# Nanobody variants against a gamma-glutamyl-hercynylcysteine sulfoxide hydrolase

Target, gamma-glutamyl-hercynylcysteine sulfoxide hydrolase from Nocardiaceae: MCRHLGYLGPARGVADVLTAGANSLRVQSWAPKDMRGGGTINADGFGAAWWGPRGVGSYRNAMPIWSDPAIDNTLADVESTAVVAAVRSATVGMPIERTACAPFTDEQWAFSHNGVVFGFPDVLVELASDIPTRDLLTLPAPTDSAVLWVVLKRLFQDHEPEKALRQLASRVLAASPNPRLNLLLGDGRNLYATTVYHSLAVLDTGDSVTIASEPLDDDPRWNPIGDHKFVCANPGSVDITDLD

Starting nanobody, numbered sequentially along the chain: QVQLQESGGGLVQAGGSLRLSCAASGHTFSIKNMGWFRQAPGKEREFVGAIRWRSRIRSYADSVKDRFTISRDNAKNTVYLEMNNLKPEDTAVYYCAAVVYGWGLKYEESDYDYWGQGTQVTVSS

Predicted structure:
């Protein structure tokens, strides 16, 4: 079980986004409140992506978020109006390395998968059949989440972000027995999320929106997201619909 | 006690638009969510959409998500249902409802504590 968050709003320090609140993403990594499916410590790495003047910035490390001094030093000086971040607990047999940590990024997007695609790799073979050989040979990591990321980037060729993310979830739900597919996608202006199995909540403060695996604090404005939901959010609106 | 008053129902041609209002009064500080439900003749009451009280967090049933919009006027303690591209299938009595006990958006009619009287929407073909 991984954990992720997305933030859109007034400029904030990236480190502040990761560490703010009594139940911050950093706290959730070692003391989570939602432990469904046998959830444990997220010690297998973390990452953050932000949108700045030079495009998408990112930082990822295979060490636990609570042990990396960059959080309190280097990342404290980075500010952005948009952050996507995740902490990782690797599935047994998956690599523990920087390139397997979410969020996965390119020049526009940041993507995180909190969950498991049961039956990987076999159940994803058909879904990945349209991926060019070069893209398969250059996967960020040999994980179900990395395959989902590359498939999603192919879907952007033909679909708007919401439709692409819905299509990805739908095809994985059809191919894998009871998959866990909390997906989070950001482009610096919007956040898109799905829930399949794991928790999610959203906070609207009027000028900011935060999506997180668990509420970051006791603010009564946090709204839990039900199972099998789709969330489309920006500072002007938060829309929740059924995933299917 | 919370009181809810719907208004704005009526007859409209297919493809047309209509705006429903729901004014809340009484102990409005206790409201957590406002929801819209509808009941067509011979059918169960079904969820249309909901909004967190004084918030931009909203949810919609799939059948209406691209056509209906929920908005609010916090000064008037009023929520709205803007209905566009109406279809004959949208013909129903529309109910406004409030959640007072609970956390987060709610989707089942049993979650809602107070109800308005309903307003008829009829979409002619």
């Amino acid at each position: 079980m991984c954990r992720h968050l997305g933030y859109l709003g007034p400029a904030r320090g990236v480190a502040d986004v990761l560490t703010a609140g009594a139940n911050s993403l950093r706290v959730q990594s070692w003391a989570p409140k939602d432990m469904r499916g046998g959830g444990t410590i997220n010690a297998d790495g973390f990452g953050a992506a932000w949108w700045g003047p030079r495009g998408v910035g990112s930082y990822r490390n295979a060490m636990p978020i609570w042990s990396d001094p960059a959080i309190d030093n280097t990342l404290a000086d980075v500010e952005s109006t948009a952050v996507v971040a995740a902490v990782r607990s690797a599935t047994v047999g998956m690599p523990i390395e920087r390139t397997a940590c979410a969020p996965f990024t390119d020049e526009q997007w940041a993507f995180s998968h909190n969950g498991v695609v049961f039956g990987f790799p076999d159940v994803l073979v058909e879904l990945a059949s349209d991926i060019p050989t070069r893209d398969l040979l250059t996967l960020p990591a040999p994980t179900d989440s990395a395959v989902l990321w590359v498939v999603l980037k192919r879907l952007f060729q033909d679909h708007e972000p919401e439709k692409a993310l819905r299509q990805l979830a739908s095809r994985v739900l059809a191919a894998s027995p009871n998959p866990r597919l909390n997906l989070l996608l950001g482009d610096g202006r919007n956040l898109y999320a799905t829930t399949v199995y794991h928790s999610l909540a959203v906070l609207d403060t009027g000028d900011s929106v935060t999506i997180a695996s668990e509420p970051l604090d006791d603010d009564p404005r946090w709204n839990p997201i039900g199972d099998h939901k789709f969330v489309c959010a920006n500072p002007g609106s938060v829309d929740i619909t059924d995933l299917d | 006690q919370v009181q809810l008053q719907e208004s704005g129902g009526g007859l409209v041609q297919a493809g047309g638009s209509l705006r429903l209002s729901c004014a809340a009064s009484g102990h409005t500080f206790s409201i957590k969510n406002m929801g819209w439900f509808r009941q067509a003749p011979g059918k169960e009451r079904e969820f249309v959409g909901a909004i967190r009280w004084r918030s931009r967090i909203r949810s919609y049933a799939d059948s209406v998500k691209d056509r209906f919009t929920i908005s609010r006027d916090n000064a008037k303690n009023t929520v709205y249902l803007e209905m566009n591209n109406l279809k004959p299938e949208d013909t129903a009595v529309y109910y406004c409802a409030a959640v007072v006990y609970g956390w987060g958006l709610k989707y089942e009619e049993s979650d809602y504590d107070y109800w308005g009287q309903g307003t008829q929407v009829t979409v002619s073909s």

All structures and changes in binding were computed, not determined by experiment.

## CDR2 and CDR3

The first variant combined I57W in CDR2 with G104Q in CDR3 and was strongly disfavored by the calculation. Binder Ile57 had packed against the target's Val202, Asp204, Asn223 and Val238, while Gly104 only grazed target Asn223 and Pro224. The variant could not be placed reliably on the target. Either larger side chain may have crowded the interface, and the starting sequence remained the working design.

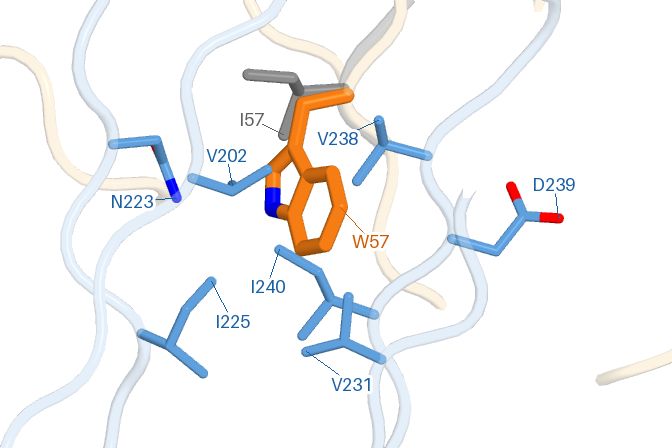
I57W laid onto the earlier pose near target Val202, Asn223 and Val238, with the old side chain gray, the new one orange and target residues blue. Only one of the repeated predictions is pictured each time, with dashes for its possible hydrogen bonds; the text goes by what most predictions agree on, which may be fewer bonds.

With R56N in CDR2 and L105I in CDR3, the modelled interaction got stronger. Asn56 preserved the main-chain hydrogen bonds to target Asp204 and Val238, and bonded to the backbone of Gly236 where arginine had reached those of Gly206 and Pro235. Ile105 kept the main-chain bond to target Asn223, and binder Arg58 gained a hydrogen bond to Ser237. A short amide may fit well beside Gly236, although the two replacements were not separated. Both entered the working design.

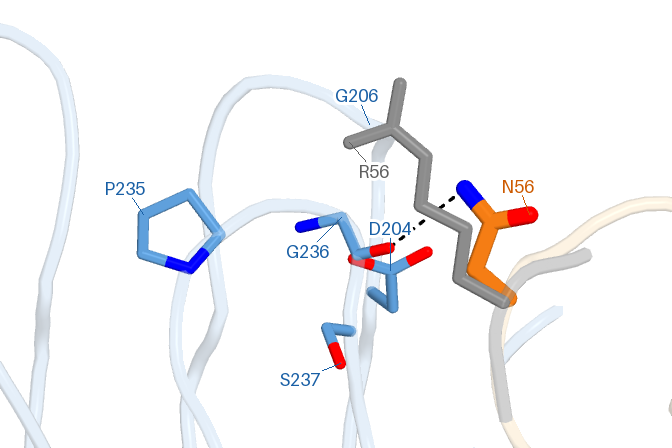
R56N with target Asp204, Gly206, Pro235, Gly236 and Ser237.

N56H together with Y107Q in CDR3 was far inferior by the score and was discarded. No dependable pose emerged. The replacements put a ring in place of the amide at target Gly236 and removed the tyrosine that had rested on target Lys229, so either could have been responsible.

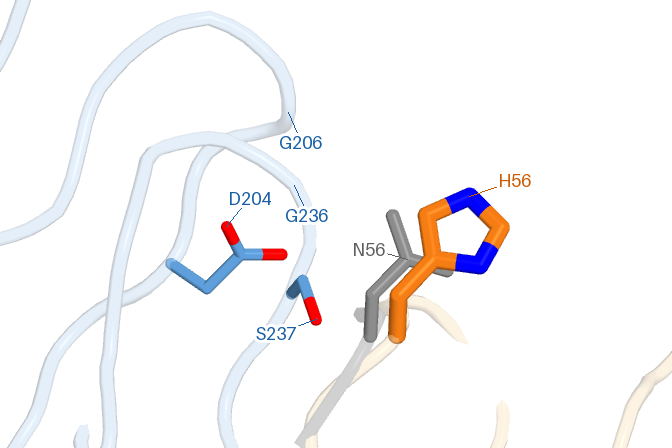
N56H laid onto the earlier pose near target Asp204, Gly236 and Ser237.

The CDR3 pair W103E and K106T was expected to enhance affinity. Binder Trp103 had packed on target Pro215, Trp222 and Pro224 and bonded to the Trp222 backbone, whereas Glu103 made no lasting contact. Position 106 had none before or after. In CDR2, Arg52 gained packing on target Arg221 and Asn223 and Ser55 bonded to Asp204, but Ile57 lost Val202 and Arg58 lost Ser237. These mixed shifts did not clearly explain the gain, though the tryptophan was evidently dispensable. Both replacements were carried forward.

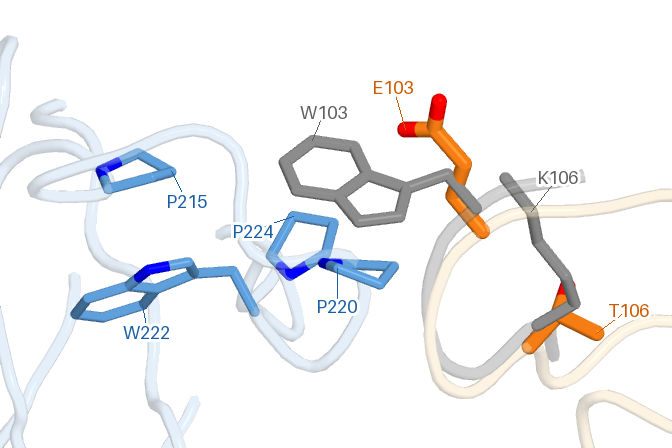
W103E and K106T with target Pro215, Pro220, Trp222 and Pro224.

## The CDR2 turn and strand

S55T with N56I made the nanobody less likely to bind, by the model. Both original side chains had hydrogen-bonded to target Asp204, and their successors only packed against it. Ile56 touched target Gly236, Ser237 and Val238 but lost the main-chain pairing with Val238, and binder Arg52 lost its bond to Asn223. The added packing apparently did not repay the lost polar contacts, and the working design was unchanged.

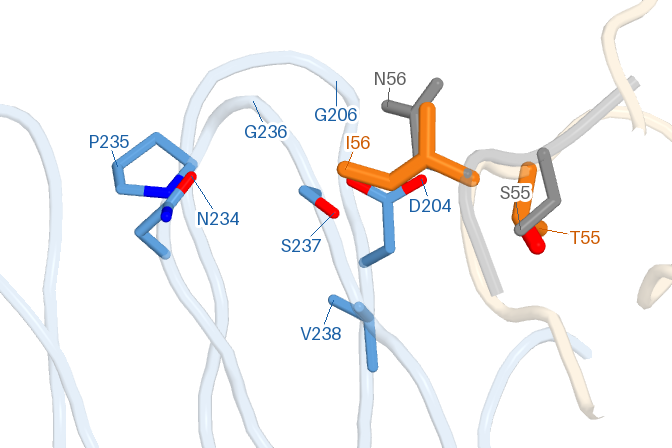
S55T and N56I with target Asp204, Gly236, Ser237 and Val238.

The calculation heavily disfavored the next variant, R58Y with S59V, which was also dropped. The main chain of binder Arg58 had paired with target Val238 and Ile240, as neighboring strands do in a sheet, and Ser59 had bonded to the Ile240 backbone. The variant had no credible pose. Valine lacks the serine hydroxyl and tyrosine lacks the arginine charge, but their separate effects could not be read here.

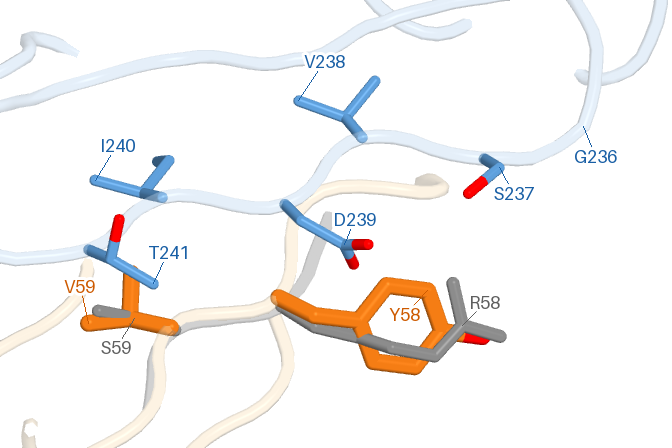
R58Y and S59V laid onto the earlier pose along target Gly236 to Thr241.

R54D alone was superior by the score and joined the working design. Binder Arg54 had made no persistent contact, while Asp54 packed against target Arg221. Exchanging a positive charge for a negative one beside an arginine plausibly helped, although no salt bridge was seen. Binder Asn56 regained its bond to the Gly236 backbone and Ile57 reached Ile240. The gain came despite the loss of side-chain bonds from Ser55 and Asn56 to target Asp204, and from Arg52 to the Trp222 backbone.

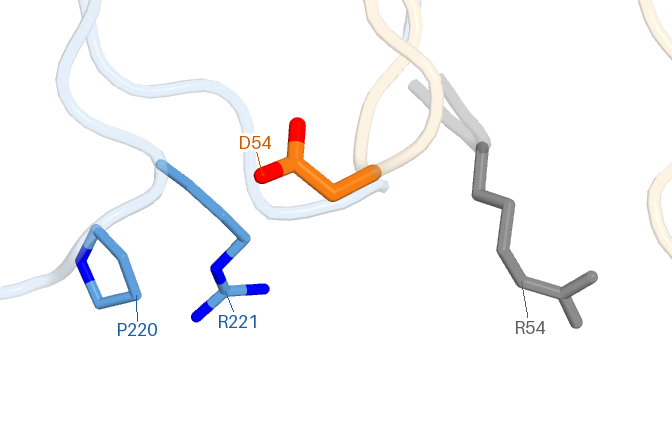
R54D with target Pro220 and Arg221.

R58F weakened the modelled interaction and was not kept. In the working design, Arg58 now formed a salt bridge with target Asp239 and a hydrogen bond with Ser237. Phenylalanine kept the main-chain pairing but merely packed on Val238 and Asp239, and binder framework Tyr60 lost its backbone bond to Ile240. A nonpolar ring seemed a poor partner for this acidic, polar face of the strand.

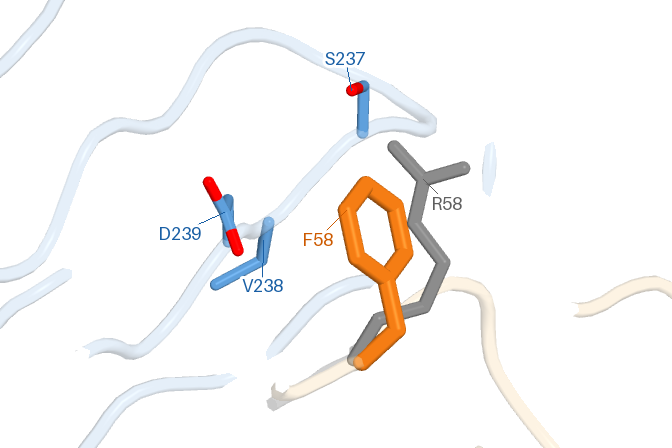
R58F with target Ser237, Val238 and Asp239.

Combining R52K and N56I was expected to reduce affinity sharply, and the pair was rejected. Lys52 still packed on target Arg221 and Asn223 and bonded to Asn223, but lacked the arginine's bond to the Pro220 backbone. Ile56 again gave up the pairing with target Val238, as well as the bond to Gly236. Binder Asp54 also lost contact with Arg221. Lysine offers fewer hydrogen-bond donors than arginine, which may have mattered, but the blame could not be divided.

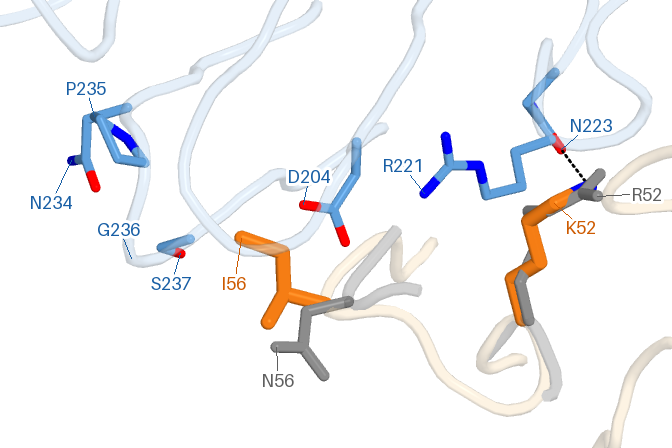
R52K and N56I with target Arg221, Asn223, Asp204 and Gly236.

By the model, I57H was much less likely to bind, and isoleucine was retained. Binder Ile57 had sat among target Val202, Asp204, Asn223, Val238 and Ile240, and histidine yielded no trustworthy pose. As with the earlier tryptophan, a flat ring probably could not fill a largely hydrophobic site that suited a branched aliphatic side chain.

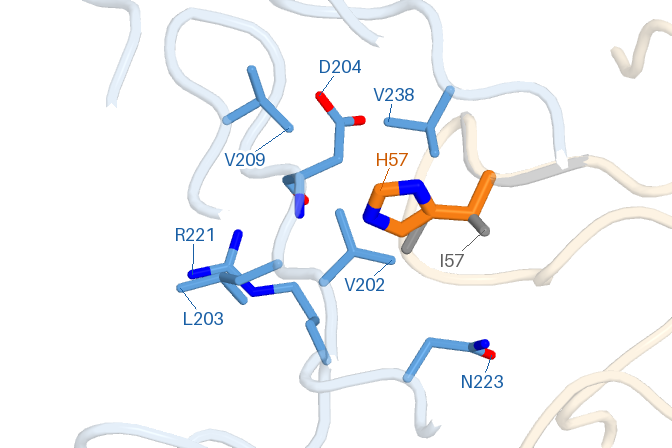
I57H laid onto the earlier pose near target Val202, Asp204, Asn223 and Val238.

## Contacts around target Arg221, Asn223 and Ile240

I105H in CDR3 was disfavored by the calculation and set aside. Histidine packed on target Asn223 but lost the main-chain hydrogen bond that both leucine and isoleucine had made there. Binder Ser59 also lost its bond to Ile240, while framework Lys65 gained a salt bridge with target Glu162. The aliphatic residues may have held the loop backbone in a better position.

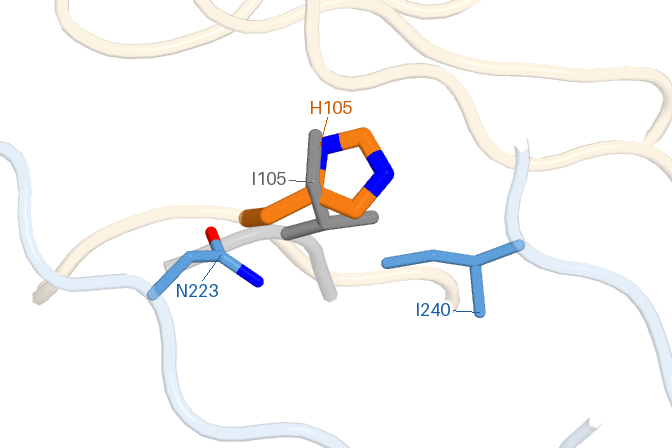
I105H with target Asn223 and Ile240.

The modelled interaction became much weaker with S55V, so serine stayed. Binder Ser55 had packed on target Asp204, whereas valine lay against Arg221. Binder Asp54 lost Arg221 and Asn56 lost its main-chain bond to Asp204, and new bonds from Arg52 to the target backbone did not compensate. Together with the threonine variant, this suggested that the turn accommodated a branched side chain poorly.

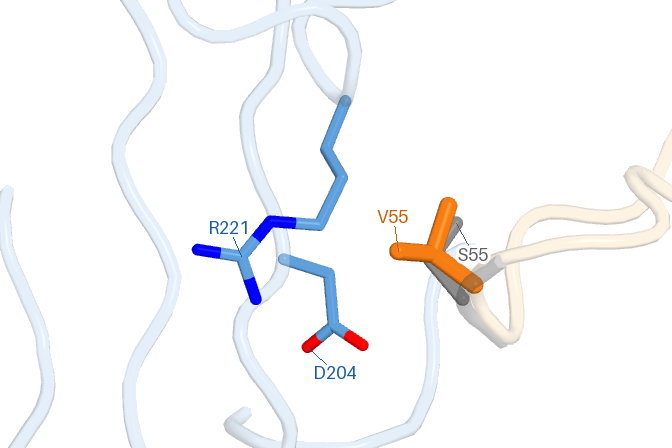
S55V with target Asp204 and Arg221.

R52M with Y107D proved greatly inferior by the score and was not adopted. Met52 hardly reached target Asn223 and made none of the arginine's contacts with Pro220 and Arg221. Asp107 replaced the tyrosine's packing on target Lys229 with a salt bridge, but lay near the like-charged Asp242. The binder's Asp54 contact with Arg221 and Arg58 bridge to Asp239 also disappeared. Losing the Arg52 network was a plausible cause, though it was not isolated.

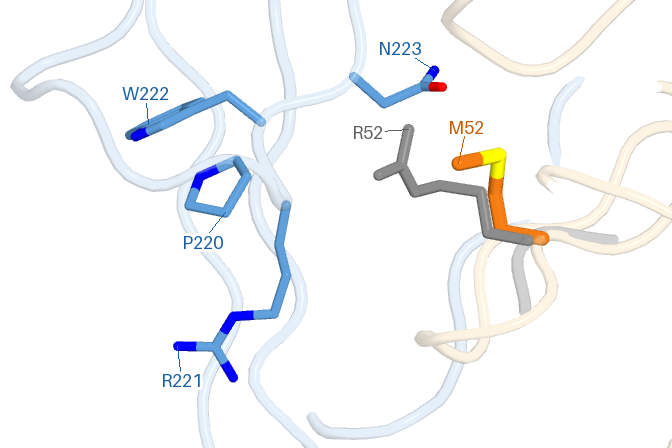
R52M with target Pro220, Arg221, Trp222 and Asn223.

On its own, S59V was expected to reduce affinity and was not retained. Valine still packed on target Ile240 but had no hydroxyl to bond to its backbone, and binder Ile57 lost its contact with Ile240. New framework contacts, from Asp62 to target Asp242 and from Lys65 to Glu162, were insufficient. The serine's hydrogen bond therefore appeared to contribute.

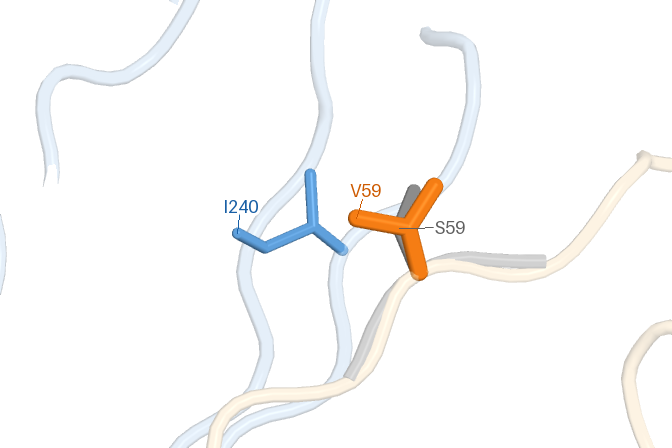
S59V with target Ile240.

## What the target wants from a binder

The best design carried R54D, R56N, W103E, L105I and K106T. It had a confidently modelled interface and was far superior to the start by the score.

Final sequence: QVQLQESGGGLVQAGGSLRLSCAASGHTFSIKNMGWFRQAPGKEREFVGAIRWDSNIRSYADSVKDRFTISRDNAKNTVYLEMNNLKPEDTAVYYCAAVVYGEGITYEESDYDYWGQGTQVTVSS

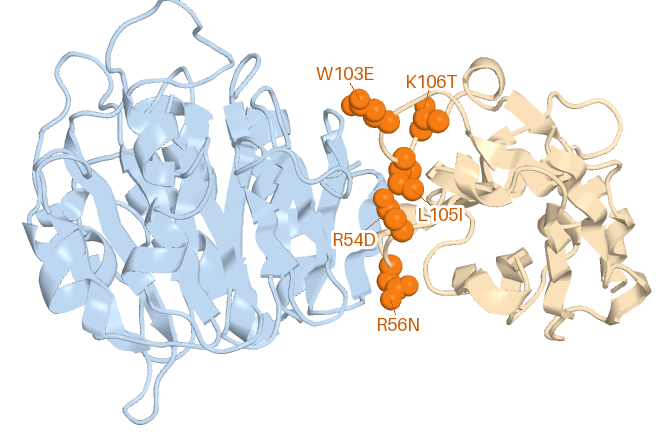
The final complex, with the target pale blue, the binder pale orange and side chains that differ from the start as orange spheres.

The predictions favored an interface carried by CDR2, with the main chain of binder residues 56, 58 and 60 paired to target Val238 and Ile240. Along this strand they favored a short amide at 56, isoleucine at 57 for the hydrophobic site, arginine at 58 opposite target Asp239, and serine at 59 to bond to the Ile240 backbone. Just before it, they favored arginine at 52 for target Pro220 and Asn223, aspartate at 54 beside Arg221, and a small serine at 55.

In CDR3, the favored designs had an aliphatic residue at 105, bonded through its main chain to target Asn223. They kept Tyr107 against target Lys229, although it was never replaced alone, and did not need tryptophan at 103.

The calculations argued against rings at binder positions 57, 58 and 105, branched side chains at 55, and exchanging hydrogen bonds along the CDR2 strand for nonpolar packing.